User: The target is a nuclear transport factor 2 family protein from Longimicrobium sp.

Target sequence: MTRILLILLALAVTAPADARAQAAAEDSVRAVVVQMFDAMRTRDSASLRSLFTADARLQTAVVRRDGTPSLTTEPVDSFVHAVGAPSEVVWDERVDAWHVRIDGPLAVATVDYSFYAGPQFSHCGIDAFQLFRGTDGWKIFQLTDTRRRTGCPVQPGSSPP

Starting minibinder: DEELTMYPYMFPIGNDDDDYYYGVFLEFKLPDGTVLLASYEVEDEEDVPEASTMTYEEMEELLEELEEEYDAVFYLVR

Folding the sequences together gives this model.
Amino acid sequence: MTRILLILLALAVTAPADARAQAAAEDSVRAVVVQMFDAMRTRDSASLRSLFTADARLQTAVVRRDGTPSLTTEPVDSFVHAVGAPSEVVWDERVDAWHVRIDGPLAVATVDYSFYAGPQFSHCGIDAFQLFRGTDGWKIFQLTDTRRRTGCPVQPGSSPP
Amino acid sequence: DEELTMYPYMFPIGNDDDDYYYGVFLEFKLPDGTVLLASYEVEDEEDVPEASTMTYEEMEELLEELEEEYDAVFYLVR
């Protein structure tokens, strides 16, 4: 009687282990990205730096006014120092859309974002992340962004430019 | 003689290494704790003011210049 009930209860919670593991992994990847945006909002440079691998690469991909594509590289420590600089202005990166793919120790995440400096809209674009799952969890080893002021979504509560 | 601080923040829209434009925020911290933000755009990095201290009169002159030359918008952060 009691053994049969325990078996039935165990079967009732048998959602496929692969599906639960995948969902948990995706949640963990999104959490790293959210932690990056939270560290930017709070100017927590130590927390921000901890989310990146030691040799992480930051790049910006843009189209210049003459139509020429360009790709630049910034040191992670430059970004970290900028975030930690004294300021009363909140750097508020807001997510408009997510896409996450995971294959073993690799995650690829994209974020459509809108960036605000305090009350002022600055720009929008896409953040493209690559993360590696090491013994210490997911860390960002590549982040490439785009930045534009055209074709941006309308944000609830945003100030007009 | 009370002075306030001004800090520039610059976000290249386009490529940092190329002749593109920059979104600029100037953060003014007044002695009474008031924080004012000036928001505008420049084509040249050289036109972004350096961090400095200034008098209230100097800030007002700068804000007038930013409004006239760059159509800057001003926000009270707090």

Model: All structures and binding outcomes here are computed, and none has been checked by experiment.

User: Does the R78I design retain less predicted affinity than the starting binder?

Model: Yes, it is predicted to retain less. R78, at the end of the binder's fifth strand, forms a salt bridge with target E88. Isoleucine has no charge to offer that carboxylate, and the variant has no reliable placement on the target. The lost pairing is a plausible cause.

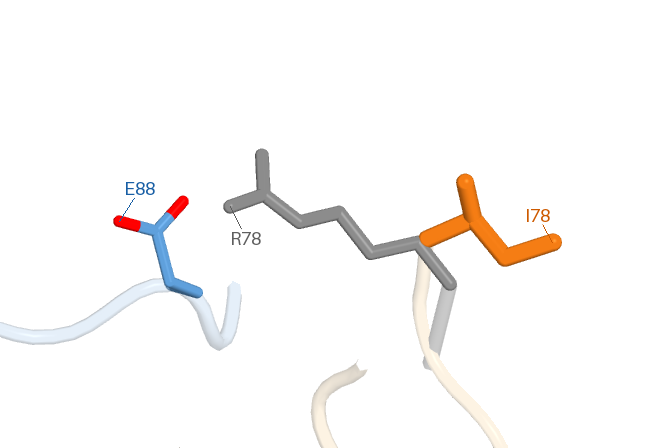
R78I near target E88, with the variant laid onto the earlier pose; the old side chain is gray, the new one orange and target residues blue. In every panel, a dashed line is a polar contact in that particular model; the discussion ignores those that don't recur across predictions.

User: Should I expect I13M to boost binding?

Model: No, expect a decline. I13, in the binder's first strand, rests against target R148 and R149, whereas methionine leaves the binding arrangement uncertain. Both are hydrophobic, so a compact, branched shape may suit this spot better than a long, flexible one.

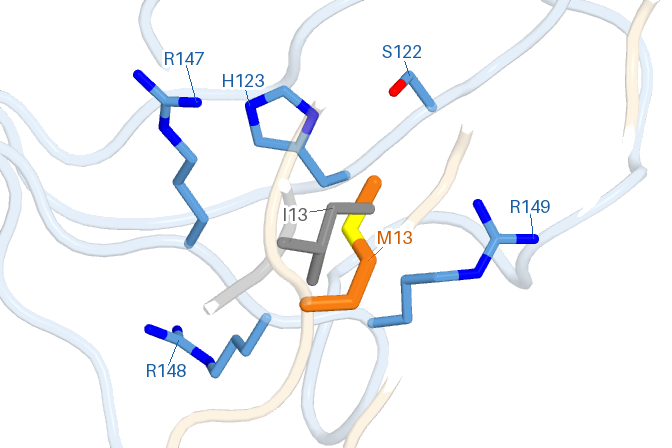
I13M beside target S122, H123, R147, R148 and R149.

User: Is the predicted binding of N15S stronger or weaker?

Model: Weaker. N15 lies in a binder loop and has no persistent contact with the target, yet the serine variant cannot be placed with confidence. The contacts don't explain this, and the starting binder remains the current lead.

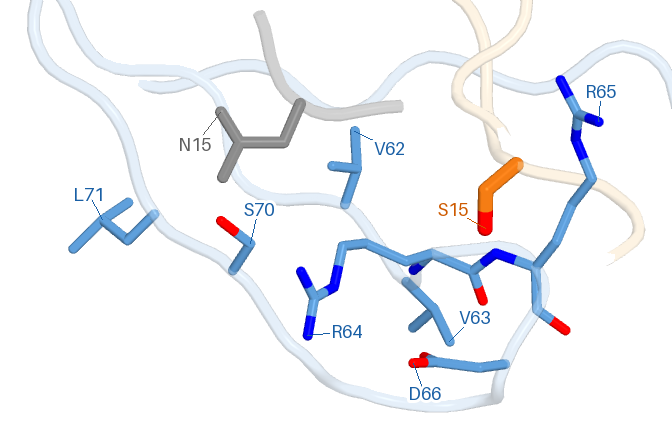
N15S, with the variant laid onto the earlier pose, near target V62 through D66, S70 and L71.

User: Characterise the modelled outcome of P12E.

Model: Greatly improved predicted binding. P12, in the binder's first strand, only grazes target R147. Glutamate lies against target V62 and makes a backbone hydrogen bond to R147. Proline lacks an amide hydrogen and constrains the backbone, so replacing it may let the strand fit more closely, while the new charge suits an arginine-rich area.

Elsewhere, binder K29 gains a hydrogen bond to the backbone of target P86, and binder E27 loses one to the backbone of target V89. This design becomes the current lead.

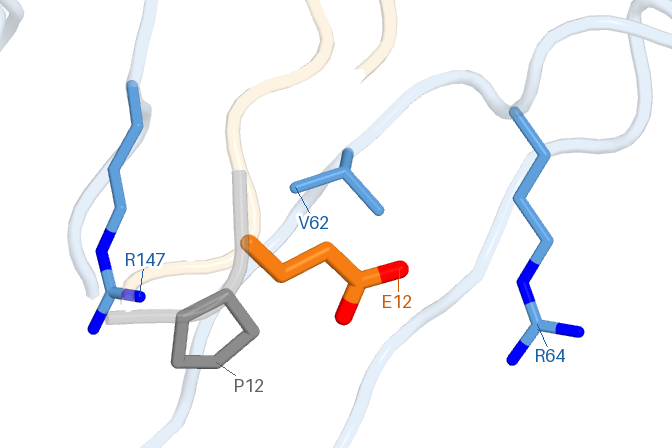
P12E beside target V62, R64 and R147.

User: With E12 in place, does N15S strengthen or weaken the predicted complex?

Model: It is predicted to weaken it greatly. In the current lead, binder N15 sits against target R148, and with serine no dependable pose emerges. The shorter side chain may lose that contact, but serine also fared worse when N15 had no regular partner, so an effect on the loop's shape is possible too.

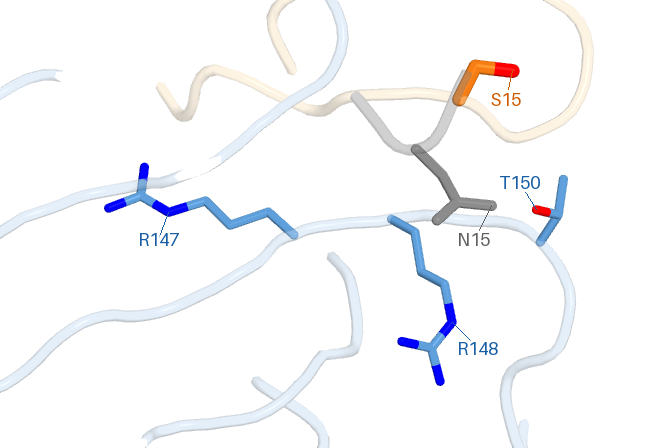
N15S near target R147, R148 and T150.

User: Tell me whether Y9H affects predicted binding.

Model: It seems to: modelled binding weakens sharply. Y9, in the binder's first strand, lies against target W91 and hydrogen bonds to target S87. With histidine, the binder's position becomes uncertain. Its smaller, more polar ring probably covers the tryptophan less well and may not reach the serine.

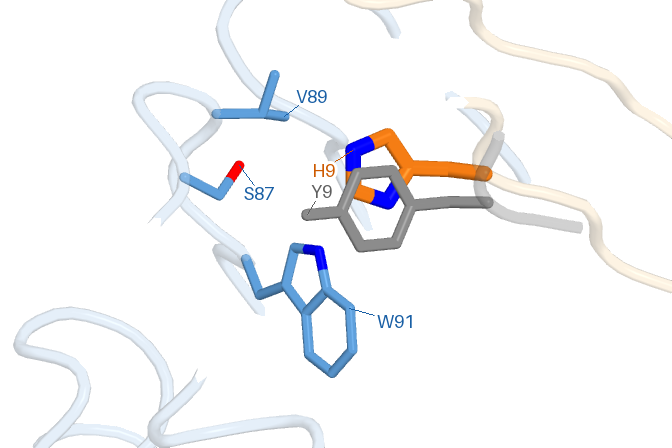
Y9H beside target S87, V89 and W91.

User: Is Y75T predicted to retain less affinity than the current lead?

Model: No, it is predicted to hold more. Y75, in the binder's fifth strand, leans on target P119. Threonine keeps that contact and adds a hydrogen bond to target Q120, while binder L37 also settles against Q120. A small, strand-favoring residue with a hydroxyl close to the backbone seems to fit better than a large ring. The current lead is now P12E/Y75T.

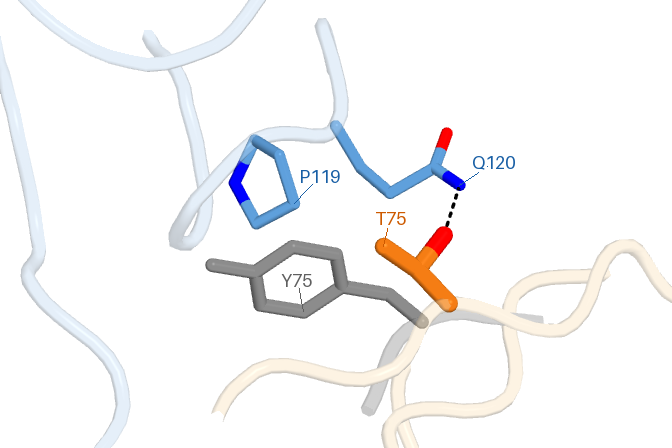
Y75T beside target P119 and Q120.

User: Should I expect a boost from N15M?

Model: No, a decline is expected. In this lead, binder N15 only brushes target V63, R147, R148 and T150. Methionine contacts target V63 and R65 and forms a backbone-to-backbone hydrogen bond with V63, while binder D16 gains contact with target T150. These additions don't account for the decline, and they show that extra contacts need not make a better design.

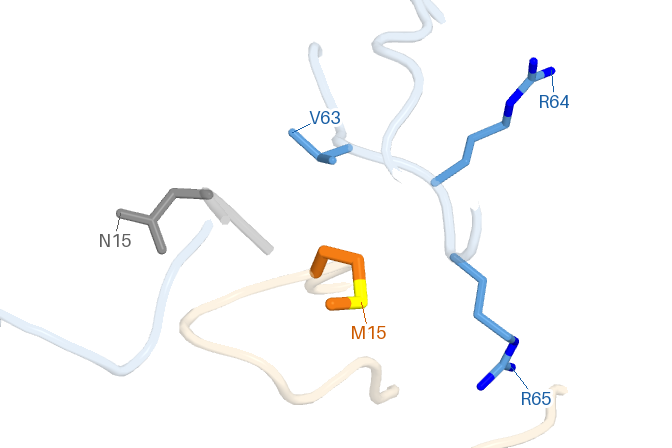
N15M near target V63, R64 and R65, with the old binder laid onto the new pose.

User: Which word fits the predicted binding of L37F, stronger or weaker?

Model: Weaker, by a wide margin. L37, in the binder's third strand, nestles against target V89, A117 and Q120. The phenylalanine variant has no trustworthy pose. The patch is largely nonpolar, but a bigger, rigid ring may crowd a space that leucine already fills.

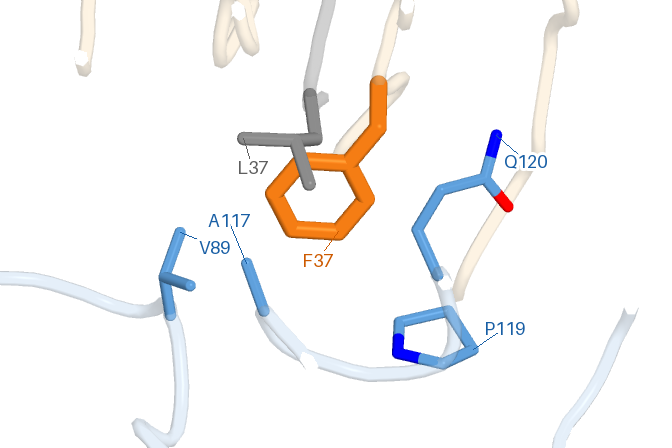
L37F among target V89, A117, P119 and Q120.

User: How would you characterise the computed outcome of Y20E?

Model: Severely impaired predicted binding. Y20, in a binder loop, lies along target R64 and R65 and hydrogen bonds to R64. Glutamate might seem a natural partner for arginines, but it makes no lasting contact. Binder Y21 shifts from target R149 to R64 and R65, binder I13 loses target R147, and binder L37 loses target V89. The substitution appears to rearrange the loop and disturb the wider interface.

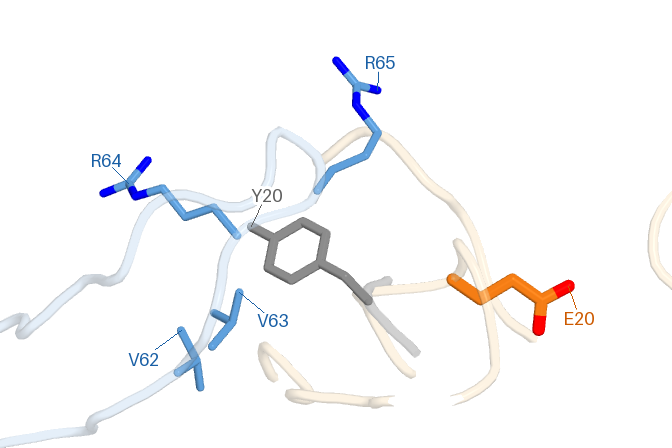
Y20E near target V62, V63, R64 and R65.

User: Does E12I strengthen or weaken the modelled complex?

Model: It weakens it considerably in the prediction. In the current lead, binder E12 touches target V62, forms a salt bridge with target R64 and makes a backbone hydrogen bond to target R147. Isoleucine keeps only the V62 contact. Binder loop residues D16, D18 and D19 find new partners, but binder F11 loses target W91 and binder Y20 loses target R65. This suggests that glutamate offers more than the mere absence of proline.

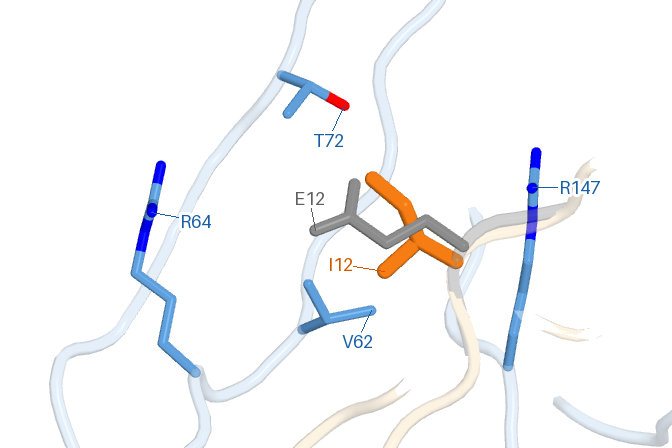
E12I beside target V62, R64, T72 and R147.

User: Tell me whether R78L changes the predicted binding.

Model: It seems to: predicted binding falls steeply. Binder R78 both rests on target E88 and forms a salt bridge with it, while leucine has no consistent target contact. Together with R78I, this suggests that a hydrophobic side chain cannot stand in for the long, positive one.

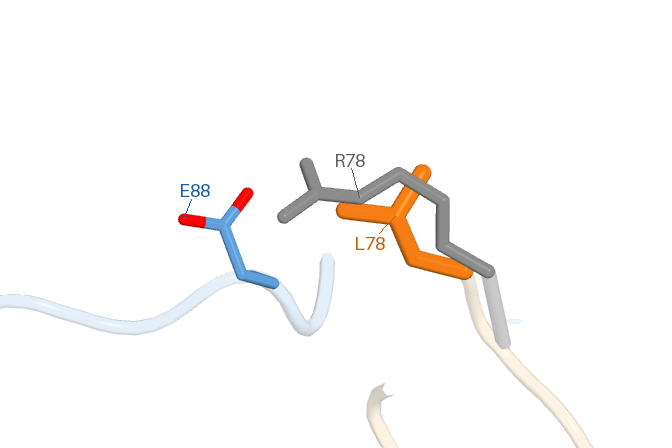
R78L near target E88.

User: Does G23I retain less predicted affinity than the current lead?

Model: No, it is expected to hold more. G23, in the binder's second strand, has no stable contact with the target, whereas isoleucine reaches target R149. It probably fills a gap beside the arginine's nonpolar stem, and it may stiffen the strand as well.

Binder F11, D18 and K29 gain contact with target R147, T150 and E88, respectively. Hydrogen bonds are lost from binder Y9 to target S87 and from the backbone of binder E12 to target R147, so neither appears indispensable. P12E/G23I/Y75T becomes the current lead.

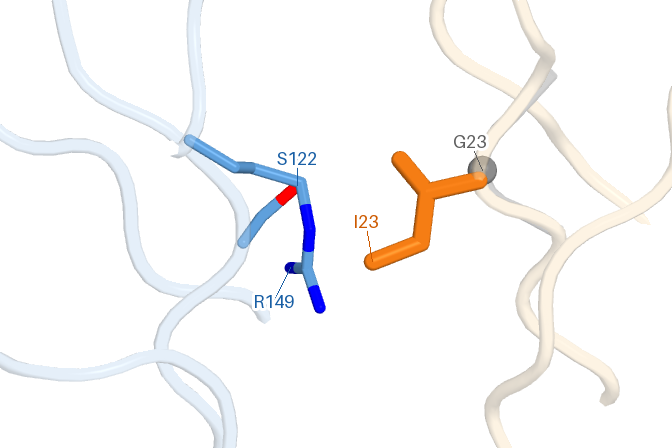
G23I beside target S122 and R149.

User: Should I expect Y20Q to boost binding?

Model: No, expect about the same. Binder Y20 now touches target V62, R64 and R65 and hydrogen bonds to R64. Glutamine stays against both arginines and makes a backbone hydrogen bond to R65, although the salt bridge from binder E12 to target R64 disappears. The ring therefore seems dispensable: neutral glutamine holds the site, which glutamate did not do in the previous lead. The current lead keeps Y20.

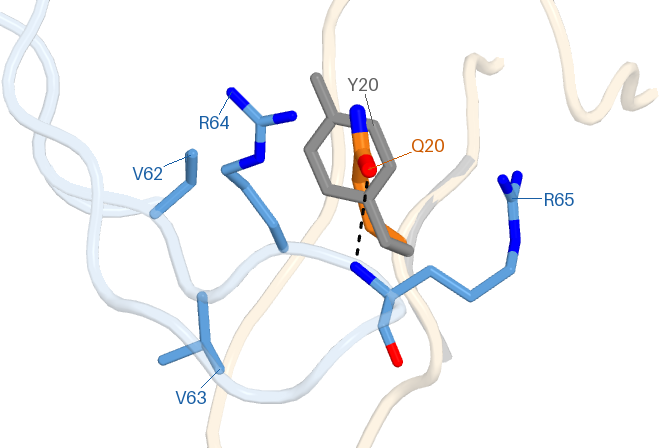
Y20Q near target V62, V63, R64 and R65.

User: Is I13F modelled as stronger or weaker?

Model: Its modelled binding is much weaker. Binder I13 fits against target H123, R147, R148 and R149, and phenylalanine keeps all but R149. Binder G14 also loses its backbone pairing with target R147, binder D18 its hydrogen bond to target T150, and binder Y20 its contact with target V62. The ring may push the following loop out of place. As with I13M, shape seems to matter more than hydrophobicity alone.

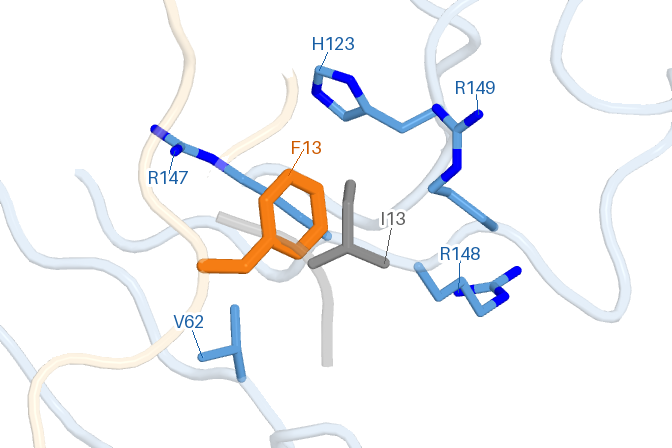
I13F among target V62, H123, R147, R148 and R149.

User: Characterise the predicted effect of E43I.

Model: Impaired binding in the prediction. E43, in a binder loop, makes a backbone hydrogen bond to target R65, and isoleucine exchanges this for simple contact with the same residue. Binder E41 gains contact with target R149, but binder N15 loses target R148 and binder D18 lets go of target T150. Removing a negative charge near an arginine may contribute, though the cause of those other shifts is unclear.

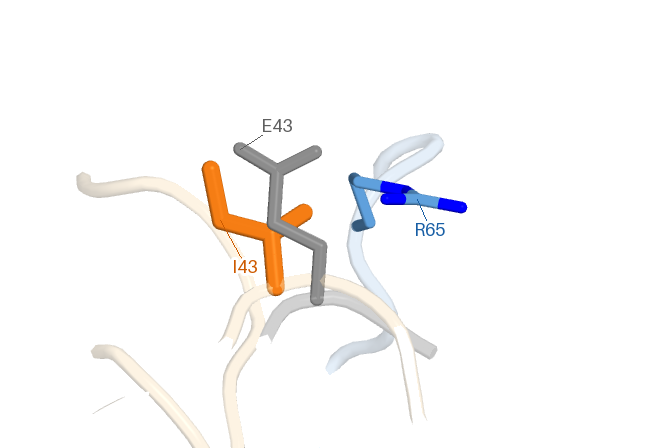
E43I beside target R65.

User: Is F74R expected to strengthen or weaken the complex?

Model: Neither, as predicted binding is about equal. F74, in the binder's fifth strand, hardly reaches target Q120, and arginine only skims target Q120 and P160. Binder V73 loses its contact with Q120 at no evident cost. Position 74 seems too peripheral for this substitution to matter, and the current lead keeps F74.

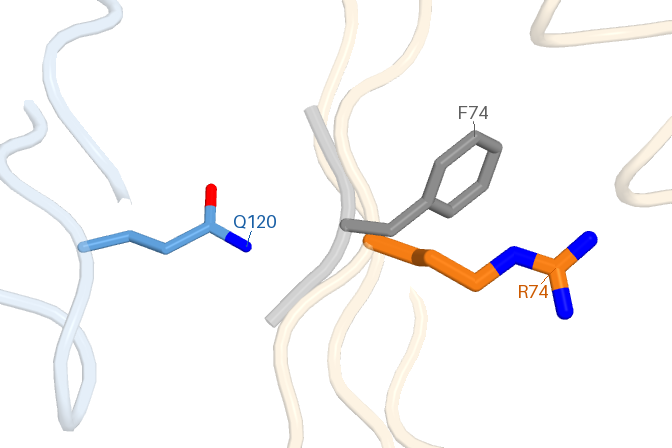
F74R near target Q120.

User: Which design is best overall, and what does this target want from a binder?

Model: The best is P12E/G23I/Y75T, predicted to bind far better than the starting binder and with a confidently modelled interface.

Final sequence: DEELTMYPYMFEIGNDDDDYYYIVFLEFKLPDGTVLLASYEVEDEEDVPEASTMTYEEMEELLEELEEEYDAVFTLVR

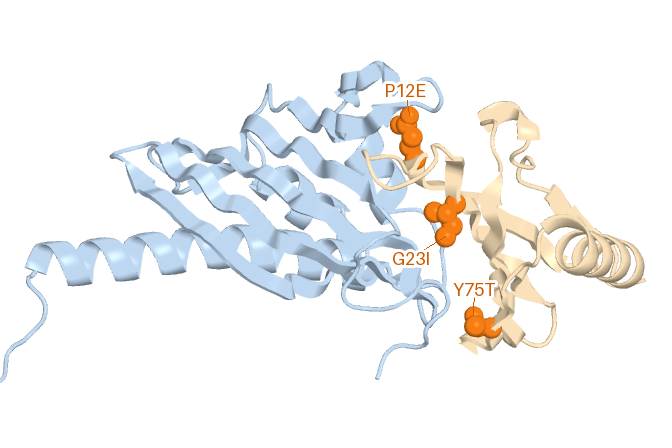
The whole final complex, with the target pale blue, the binder pale orange and the side chains that differ from the start as orange spheres.

Around the target's arginines, the predictions favor glutamate at binder position 12, near target V62 and R64, and isoleucine at 13 and 23, both against target R149. They also favor keeping N15 and E43, with neutral tyrosine or glutamine at 20. Binder G14 pairs its backbone with target V63 and R147, and binder D18, Y21 and E41 make polar contacts with target R149, though these positions are untested.

Across the rest of the interface, the predictions favor tyrosine at binder position 9 against target W91, leucine at 37 against target V89 and A117, threonine at 75 beside target P119 and Q120, and arginine at 78 opposite target E88. Binder F11, F25 and E27 also contribute contacts but are untested, while position 74 accepts phenylalanine or arginine.

The predictions disfavor larger rings at binder positions 13 and 37, methionine at 13, histidine at 9, serine or methionine at 15, and proline at 12. They also disfavor trading the charges at 12, 43 and 78 for hydrophobic side chains, or placing glutamate at 20 just because target arginines are nearby.